Engineer: The target is a Knr4/Smi1-like domain-containing protein: MNIDTSKLHKSFSLDATNPGSTEIEIKKMKDFFHDIVIPDEYLDFTSKHSDAEILVLGDSYIRIWGVSGCLEMNESYDFQKYIPHSLAIGDDEGGKALFYANGNNGFGLYIVGFGDLDINDATFVSESLYKLLIDGKGAEKLI

The starting minibinder is: MSEVIEEVKEFFKEANKEIEKLFKAVSKDKGLDYDTKKALFKRLFEIQPAVNKASEEIIEILEQ

In silico complex, binder last:
């Protein structure tokens, strides 16, 4: 599933990005998270963009991390310890993590405070990063 | 659970709310250029895990 940032839903604008992560970096991420299914849409996105800064509804930002940020942030917060089998892939520039998990709304993207890492405190955002960024589903959960 | 344990938990709950307010203040400040905002976020992201760890360690001591 390819996320083409030239086709972002009108709720989103790509304001900044670094170049995508290399194939070597992506393999490192897969090896590090070998017991987690990393969604293909995120692997594809991070191969094209690192630390993408995305404006949401003209009001708030989210960032979608490259491989380096993903490795660093998941490790430094011990994310998988508090929410098993999850993967944090970004933040809302407001102290909340954007992450994949199998939560109360099934598998999808959720948001939770970095100080309150508990799946029962998480808010469902969207079924996938594709549904969020291309279809616009869940954009209002990010403001 | 002792009264101290509850006070510690409440303190860190409030501290986390204040940290989130600071993230938002930085994010919404139109006067900060991108490099400055990025540097401030880096520092804030260093603070939050330290706060989380301190909270766990203090509660662990109190529960011994």
């Amino acid at each position: 599933m390819n996320i083409d940032t030239s086709k972002l839903h009108k709720s989103f604008s790509l304001d900044a990005t670094n170049p995508g992560s290399t194939e070597i970096e992506i393999k490192k991420m897969k090896d590090f998270f070998h017991d987690i299914v990393i969604p293909d849409e995120y692997l594809d996105f991070t191969s094209k963009h690192s630390d993408a800064e995305i404006l949401v509804l003209g009001d708030s930002y989210i960032r979608i991390w490259g491989v380096s940020g993903c490795l660093e942030m998941n490790e430094s917060y011990d994310f998988q310890k508090y929410i098993p089998h999850s993967l944090a892939i970004g933040d809302d520039e407001g102290g909340k993590a954007l992450f994949y998990a199998n939560g109360n709304n099934g598998f999808g993207l959720y948001i939770v405070g970095f100080g309150d890492l508990d799946i029962n405190d998480a808010t469902f955002v969207s079924e996938s990063l594709y549904k969020l960024l291309i279809d616009g589903k869940g954009a209002e959960k990010l403001i | 659970m002792s009264e101290v344990i509850e006070e510690v938990k409440e303190f860190f709950k409030e501290a986390n709310k204040e940290i989130e307010k600071l993230f938002k203040a930085v994010s919404k400040d139109k006067g900060l250029d991108y490099d400055t905002k990025k540097a401030l976020f880096k520092r804030l992201f260093e603070i939050q895990p330290a706060v989380n760890k301190a909270s766990e360690e203090i509660i662990e001591i109190l529960e011994q």

Analyst: Every structure and outcome here comes from computational prediction, with nothing measured in a lab.

Engineer: Binder Glu20 forms a salt bridge with target Lys96 and lies near target Asp116. Is E20Q likely to make the binder stickier?

Analyst: Yes, likely stickier. Gln20 only grazes the target, while binder Tyr34 gains contacts with target Asp51 and Glu53. Relieving the repulsion from Asp116 may outweigh losing the salt bridge. E20Q enters the working design.

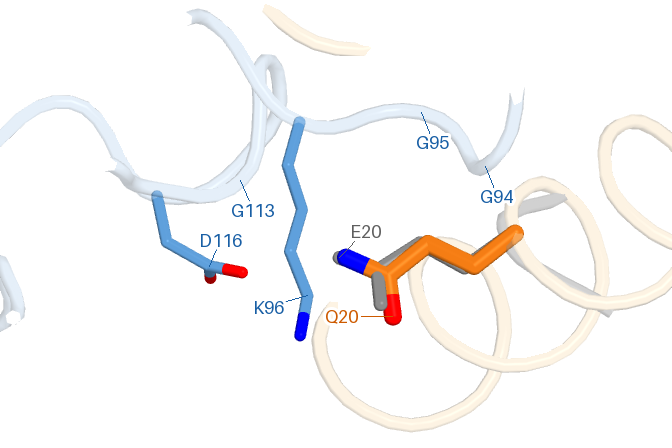
E20Q, with the old side chain gray, the new one orange, and target residues including Lys96 and Asp116 blue. Only one of the repeated predictions is pictured each time, with dashes for its possible hydrogen bonds; the discussion ignores those that don't recur across predictions.

Engineer: Ser27, in the binder's first helix, rests against target Glu93 and hydrogen-bonds to it. Would S27Y strengthen the grip?

Analyst: No, the predicted grip is far weaker, so Ser27 stays. This candidate cannot be placed reliably, leaving its contacts unknown. Tyrosine may simply be too bulky here.

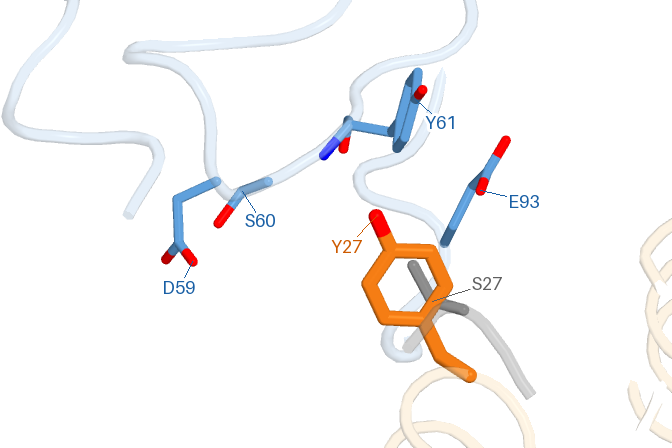
S27Y beside target Asp59, Ser60, Tyr61 and Glu93.

Engineer: Binder Lys24 lies against target Gly94. Classify the effect of K24F on binding as increased, decreased or unchanged.

Analyst: Greatly decreased in the prediction, so Lys24 stays. No trustworthy bound arrangement emerges. Possibly a positive charge suits this target loop, which carries Asp92 and Glu93, better than a hydrophobic ring does.

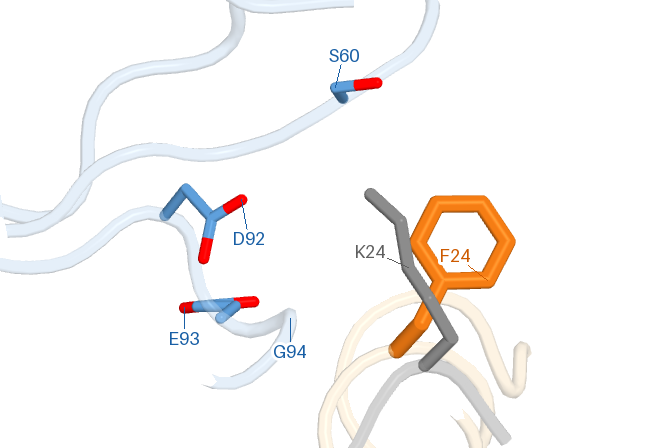
K24F, overlaid on the earlier design's pose, with target Asp92, Glu93 and Gly94.

Engineer: Binder Asn16 hydrogen-bonds to the backbone of target Gly115, and binder Glu56 pairs with target Lys81 and hydrogen-bonds to Tyr82. After N16F+E56Y, how well does it bind?

Analyst: Probably less well than before, so neither is kept. Phe16 touches Gly115 without the hydrogen bond. Tyr56 leans on Tyr82 and bonds to the backbone of target Leu117, but the salt bridge is gone. The lost polar links could explain this, though neither substitution can be blamed separately.

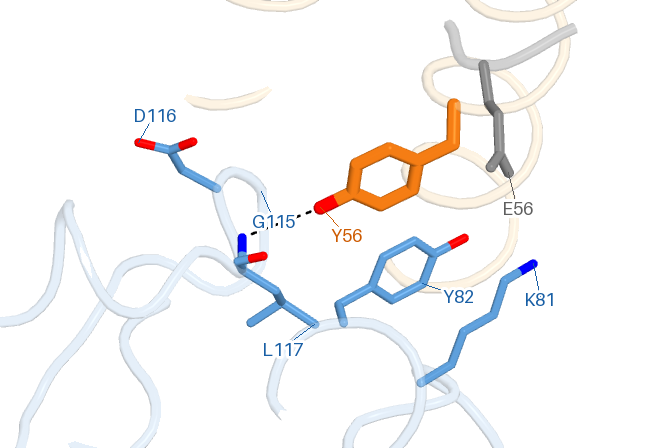
E56Y with target Lys81, Tyr82 and Leu117.

Engineer: Phe45, in the binder's second helix, nestles among target Met73, Tyr77, Asp91 and Phe114. Should F45A go into the affinity-maturation round?

Analyst: No; it is predicted to undermine binding severely. Ala45 retains only the hydrogen bond from its backbone to Tyr77. A methyl group presumably leaves most of this largely hydrophobic pocket empty.

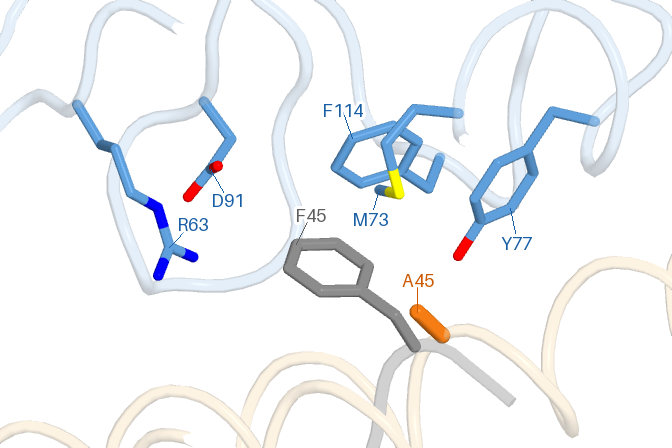
F45A among target Met73, Tyr77, Asp91 and Phe114.

Engineer: Binder Asn52 hydrogen-bonds to the backbone of target Phe114. Is N52G likely to make the binder stickier?

Analyst: No, likely less sticky, so Asn52 stays. Gly52 makes no lasting contact, and binder Glu56 loses its salt bridge to target Lys81. New hydrogen bonds elsewhere apparently fail to compensate, and glycine may also loosen the helix.

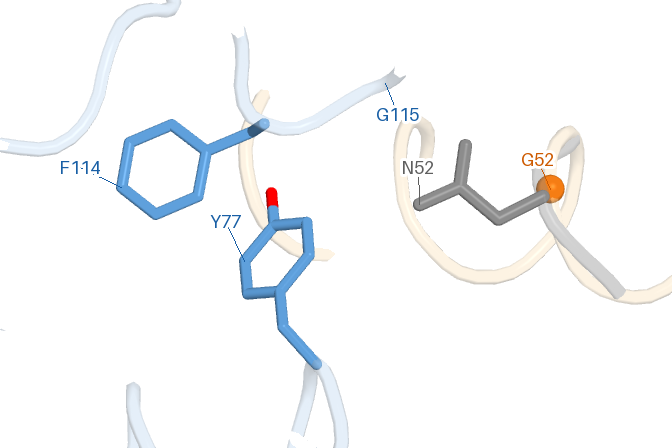
N52G near target Tyr77, Phe114 and Gly115.

Engineer: Binder Lys37 forms salt bridges with target Glu53 and Glu93, as binder Glu56 does with target Lys81. Would K37R+E56R strengthen the grip?

Analyst: No, it weakens the modelled grip, and both are dropped. Arg37 stays positive yet finds no steady partner. Arg56 still bonds to target Tyr82 but puts a positive charge beside Lys81. Either substitution could be responsible.

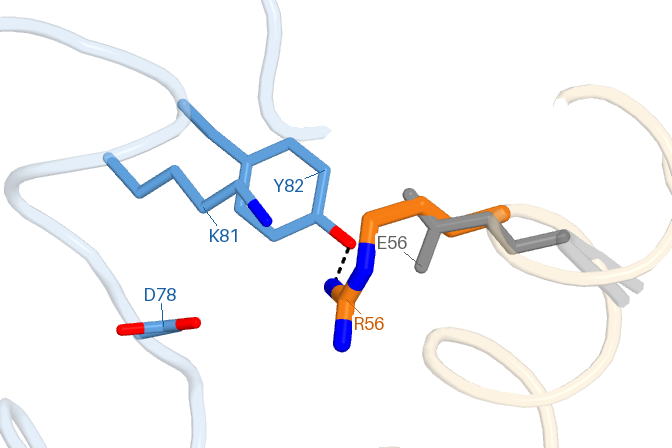
E56R with target Asp78, Lys81 and Tyr82.

Engineer: Back to binder Lys24, against target Gly94. How would you classify the effect of K24E?

Analyst: Predicted binding is sharply decreased, so the working design stands. Glu24 just brushes target Gly94 and Lys96, the binder shifts, and its Ser27 lets go of target Glu93. Repulsion from that acidic loop is a plausible cause.

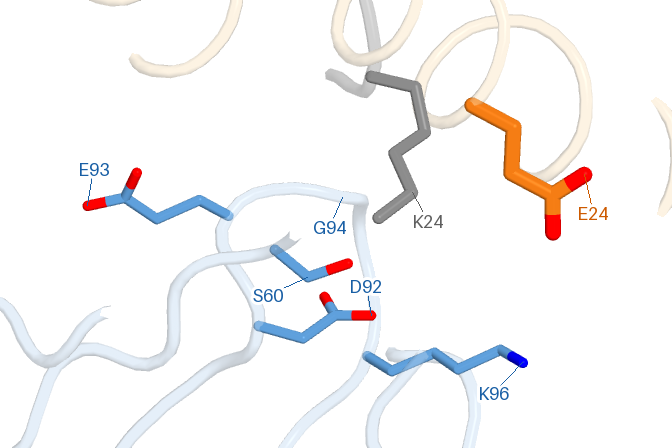
K24E beside target Asp92, Glu93, Gly94 and Lys96.

Engineer: Binder Pro49 sits against target Tyr77. After P49I, how well does the candidate bind?

Analyst: Probably far better than before, and P49I joins E20Q in the working design. Ile49 also sits against Tyr77, so the contacts alone don't explain the gain. Proline tends to strain a helix, and isoleucine may relieve that while covering the ring more fully.

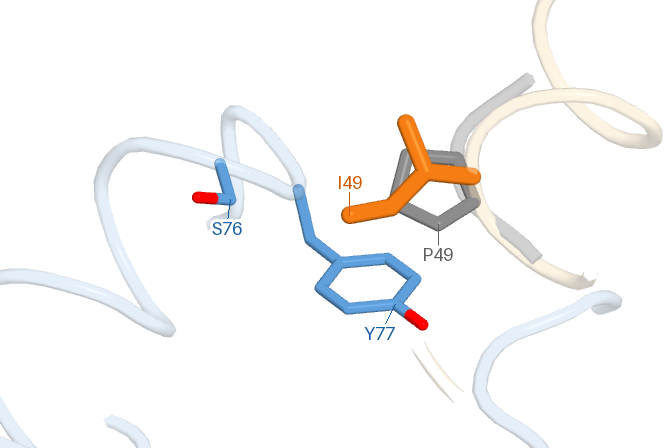
P49I next to target Ser76 and Tyr77.

Engineer: Binder Phe45 still contacts target Met73, Tyr77, Asp91 and Phe114. Should F45M go forward?

Analyst: No; it is expected to undermine binding badly. Met45 keeps the backbone hydrogen bond to Tyr77, but its side chain settles only against Met73. Binder Lys37 also loses its salt bridge to target Glu53. A flexible hydrophobic chain seems a poor replacement for a flat ring.

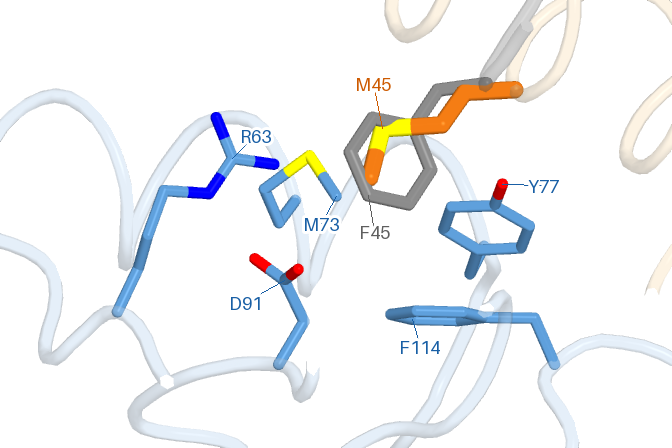
F45M among target Met73, Tyr77, Asp91 and Phe114.

Engineer: Binder Ser27 still hydrogen-bonds to target Glu93. With Ile49 now in the binder, is S27Y likely to make it stickier?

Analyst: No, likely far less sticky, so Ser27 stays. Tyr27 trades Glu93 for target Tyr61, while binder Lys24 leaves target Gly94 and binder Lys28 loses its salt bridge to target Asp59. The large ring probably displaces its neighbours.

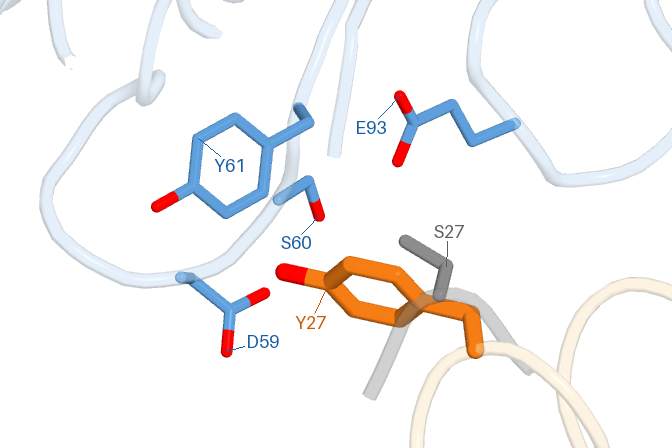
S27Y with target Asp59, Ser60, Tyr61 and Glu93.

Engineer: Would K24Q, at the binder lysine touching target Gly94, strengthen the grip?

Analyst: No, the computed grip weakens, and Lys24 remains. Gln24 hardly reaches Gly94, and binder Phe23 loses contact with target Glu93. Since hydrophobic, acidic and neutral polar replacements all fall short, lysine's charge or reach probably matters.

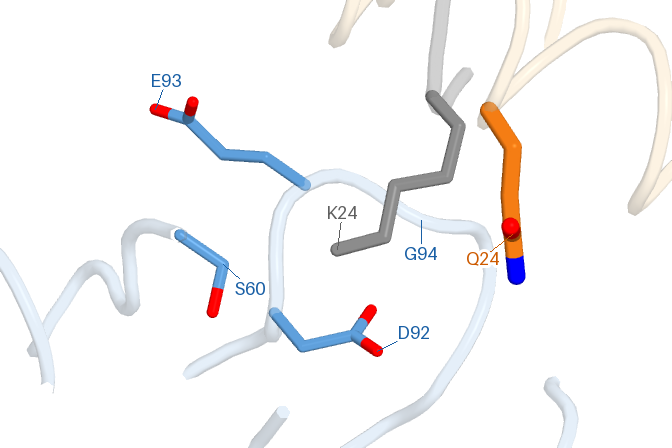
K24Q near target Asp92, Glu93 and Gly94.

Engineer: Binder Gln48 lies against target Tyr77 and Phe114. Is binding increased, decreased or unchanged with Q48N?

Analyst: Decreased, by prediction, so Gln48 stays. Asn48 still touches Tyr77 and adds a hydrogen bond to it, but loses Phe114. Being long enough to reach both rings seems worth more than that bond.

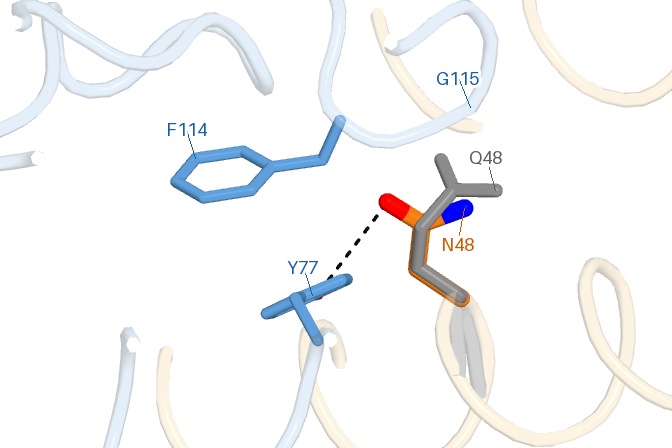
Q48N with target Tyr77, Phe114 and Gly115.

Engineer: Binder Phe23 covers target Glu93, Gly94 and Gly95. After F23Y, how well does it bind?

Analyst: Probably less well, so Phe23 is kept. Tyr23 covers the same residues, which offers no local explanation. Farther off, some contacts appear while binder Glu56 loses its salt bridge to target Lys81. Burying a hydroxyl without a partner might carry a cost.

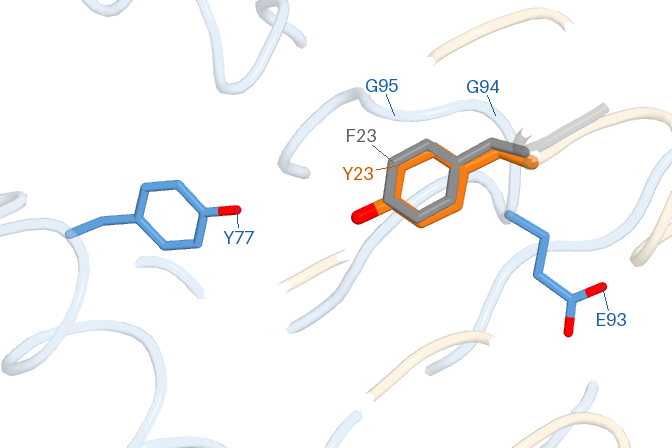
F23Y beside target Glu93, Gly94 and Gly95.

Engineer: Binder Phe45 fills the pocket of target Met73, Tyr77, Asp91 and Phe114, while binder Ser55 has no regular partner on the target. Should F45H+S55R go into the maturation round?

Analyst: Yes; it seems to boost predicted binding, and both join the working design. His45 loses Asp91 but keeps the other pocket contacts and adds a side-chain hydrogen bond to Tyr77. Binder Asn16 also gains one to target Asp116. Arg55 makes no lasting contact, though it could favor the helix or attract the acidic target from a distance. A polar ring may suit the pocket, but the credit cannot be divided.

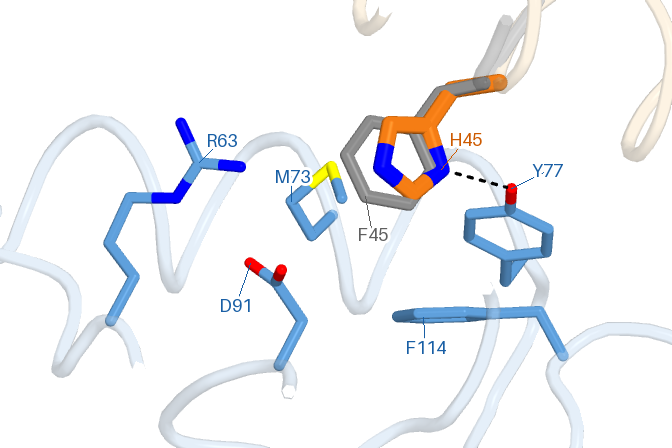
F45H among target Met73, Tyr77, Asp91 and Phe114.

Engineer: Binder Gln20 skims the target around Gly94, Lys96 and Asp116, and binder Lys24 now only grazes target Glu93 and Gly94. Is Q20H+K24E likely to make the binder stickier?

Analyst: No, likely less sticky, and neither is kept. His20 bonds to the backbone of Gly94 and rests on target Gly95 and Lys96. Glu24 scarcely meets Gly94, and binder His45 loses its backbone bond to target Tyr77. K24E is the likelier cause given its earlier showing alone, but the effect of Q20H remains unknown.

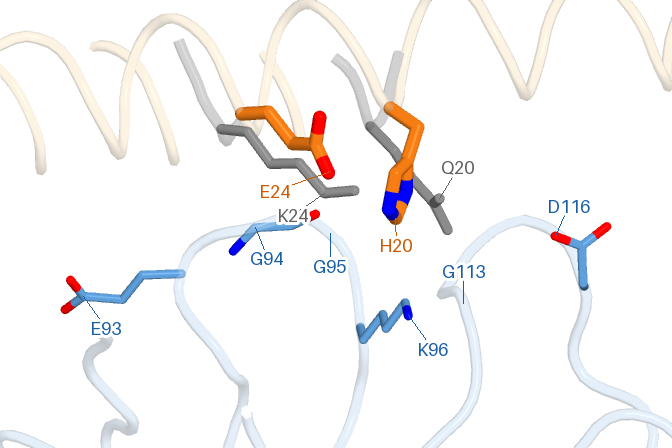
Q20H+K24E with target Glu93, Gly94, Gly95 and Lys96.

Engineer: Which candidate is best overall?

Analyst: The one carrying E20Q+F45H+P49I+S55R, predicted to bind far better than the start through a confidently modelled interface: MSEVIEEVKEFFKEANKEIQKLFKAVSKDKGLDYDTKKALFKRLHEIQIAVNKAREEIIEILEQ

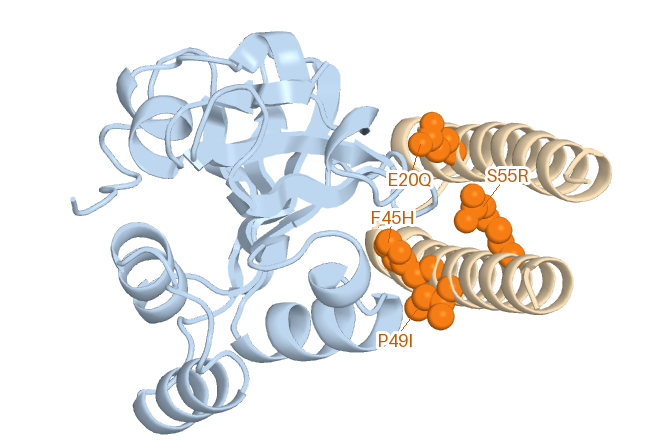
The final complex, with the target pale blue, the binder pale orange and side chains that differ from the start as orange spheres.

Engineer: What does this target want from a binder?

Analyst: The predictions favor covering target Met73, Tyr77 and Phe114 with the binder's second helix: a flat ring at 45, glutamine's length at 48 and isoleucine over proline at 49. Around that patch, binder Asn16 and Asn52 hydrogen-bond to the target backbone and binder Glu56 pairs with target Lys81, though only Asn52 is examined alone.

Along the target's acidic loop near Glu93, they favor binder Phe23, a positive Lys24 and a small Ser27, with neutral glutamine over glutamate at 20. Binder Lys28, Tyr34 and Phe41 add contacts whose importance is untested.

They argue against acids at binder positions 20 and 24, tyrosine at 23 or 27, glycine at 52 and removing the ring at 45.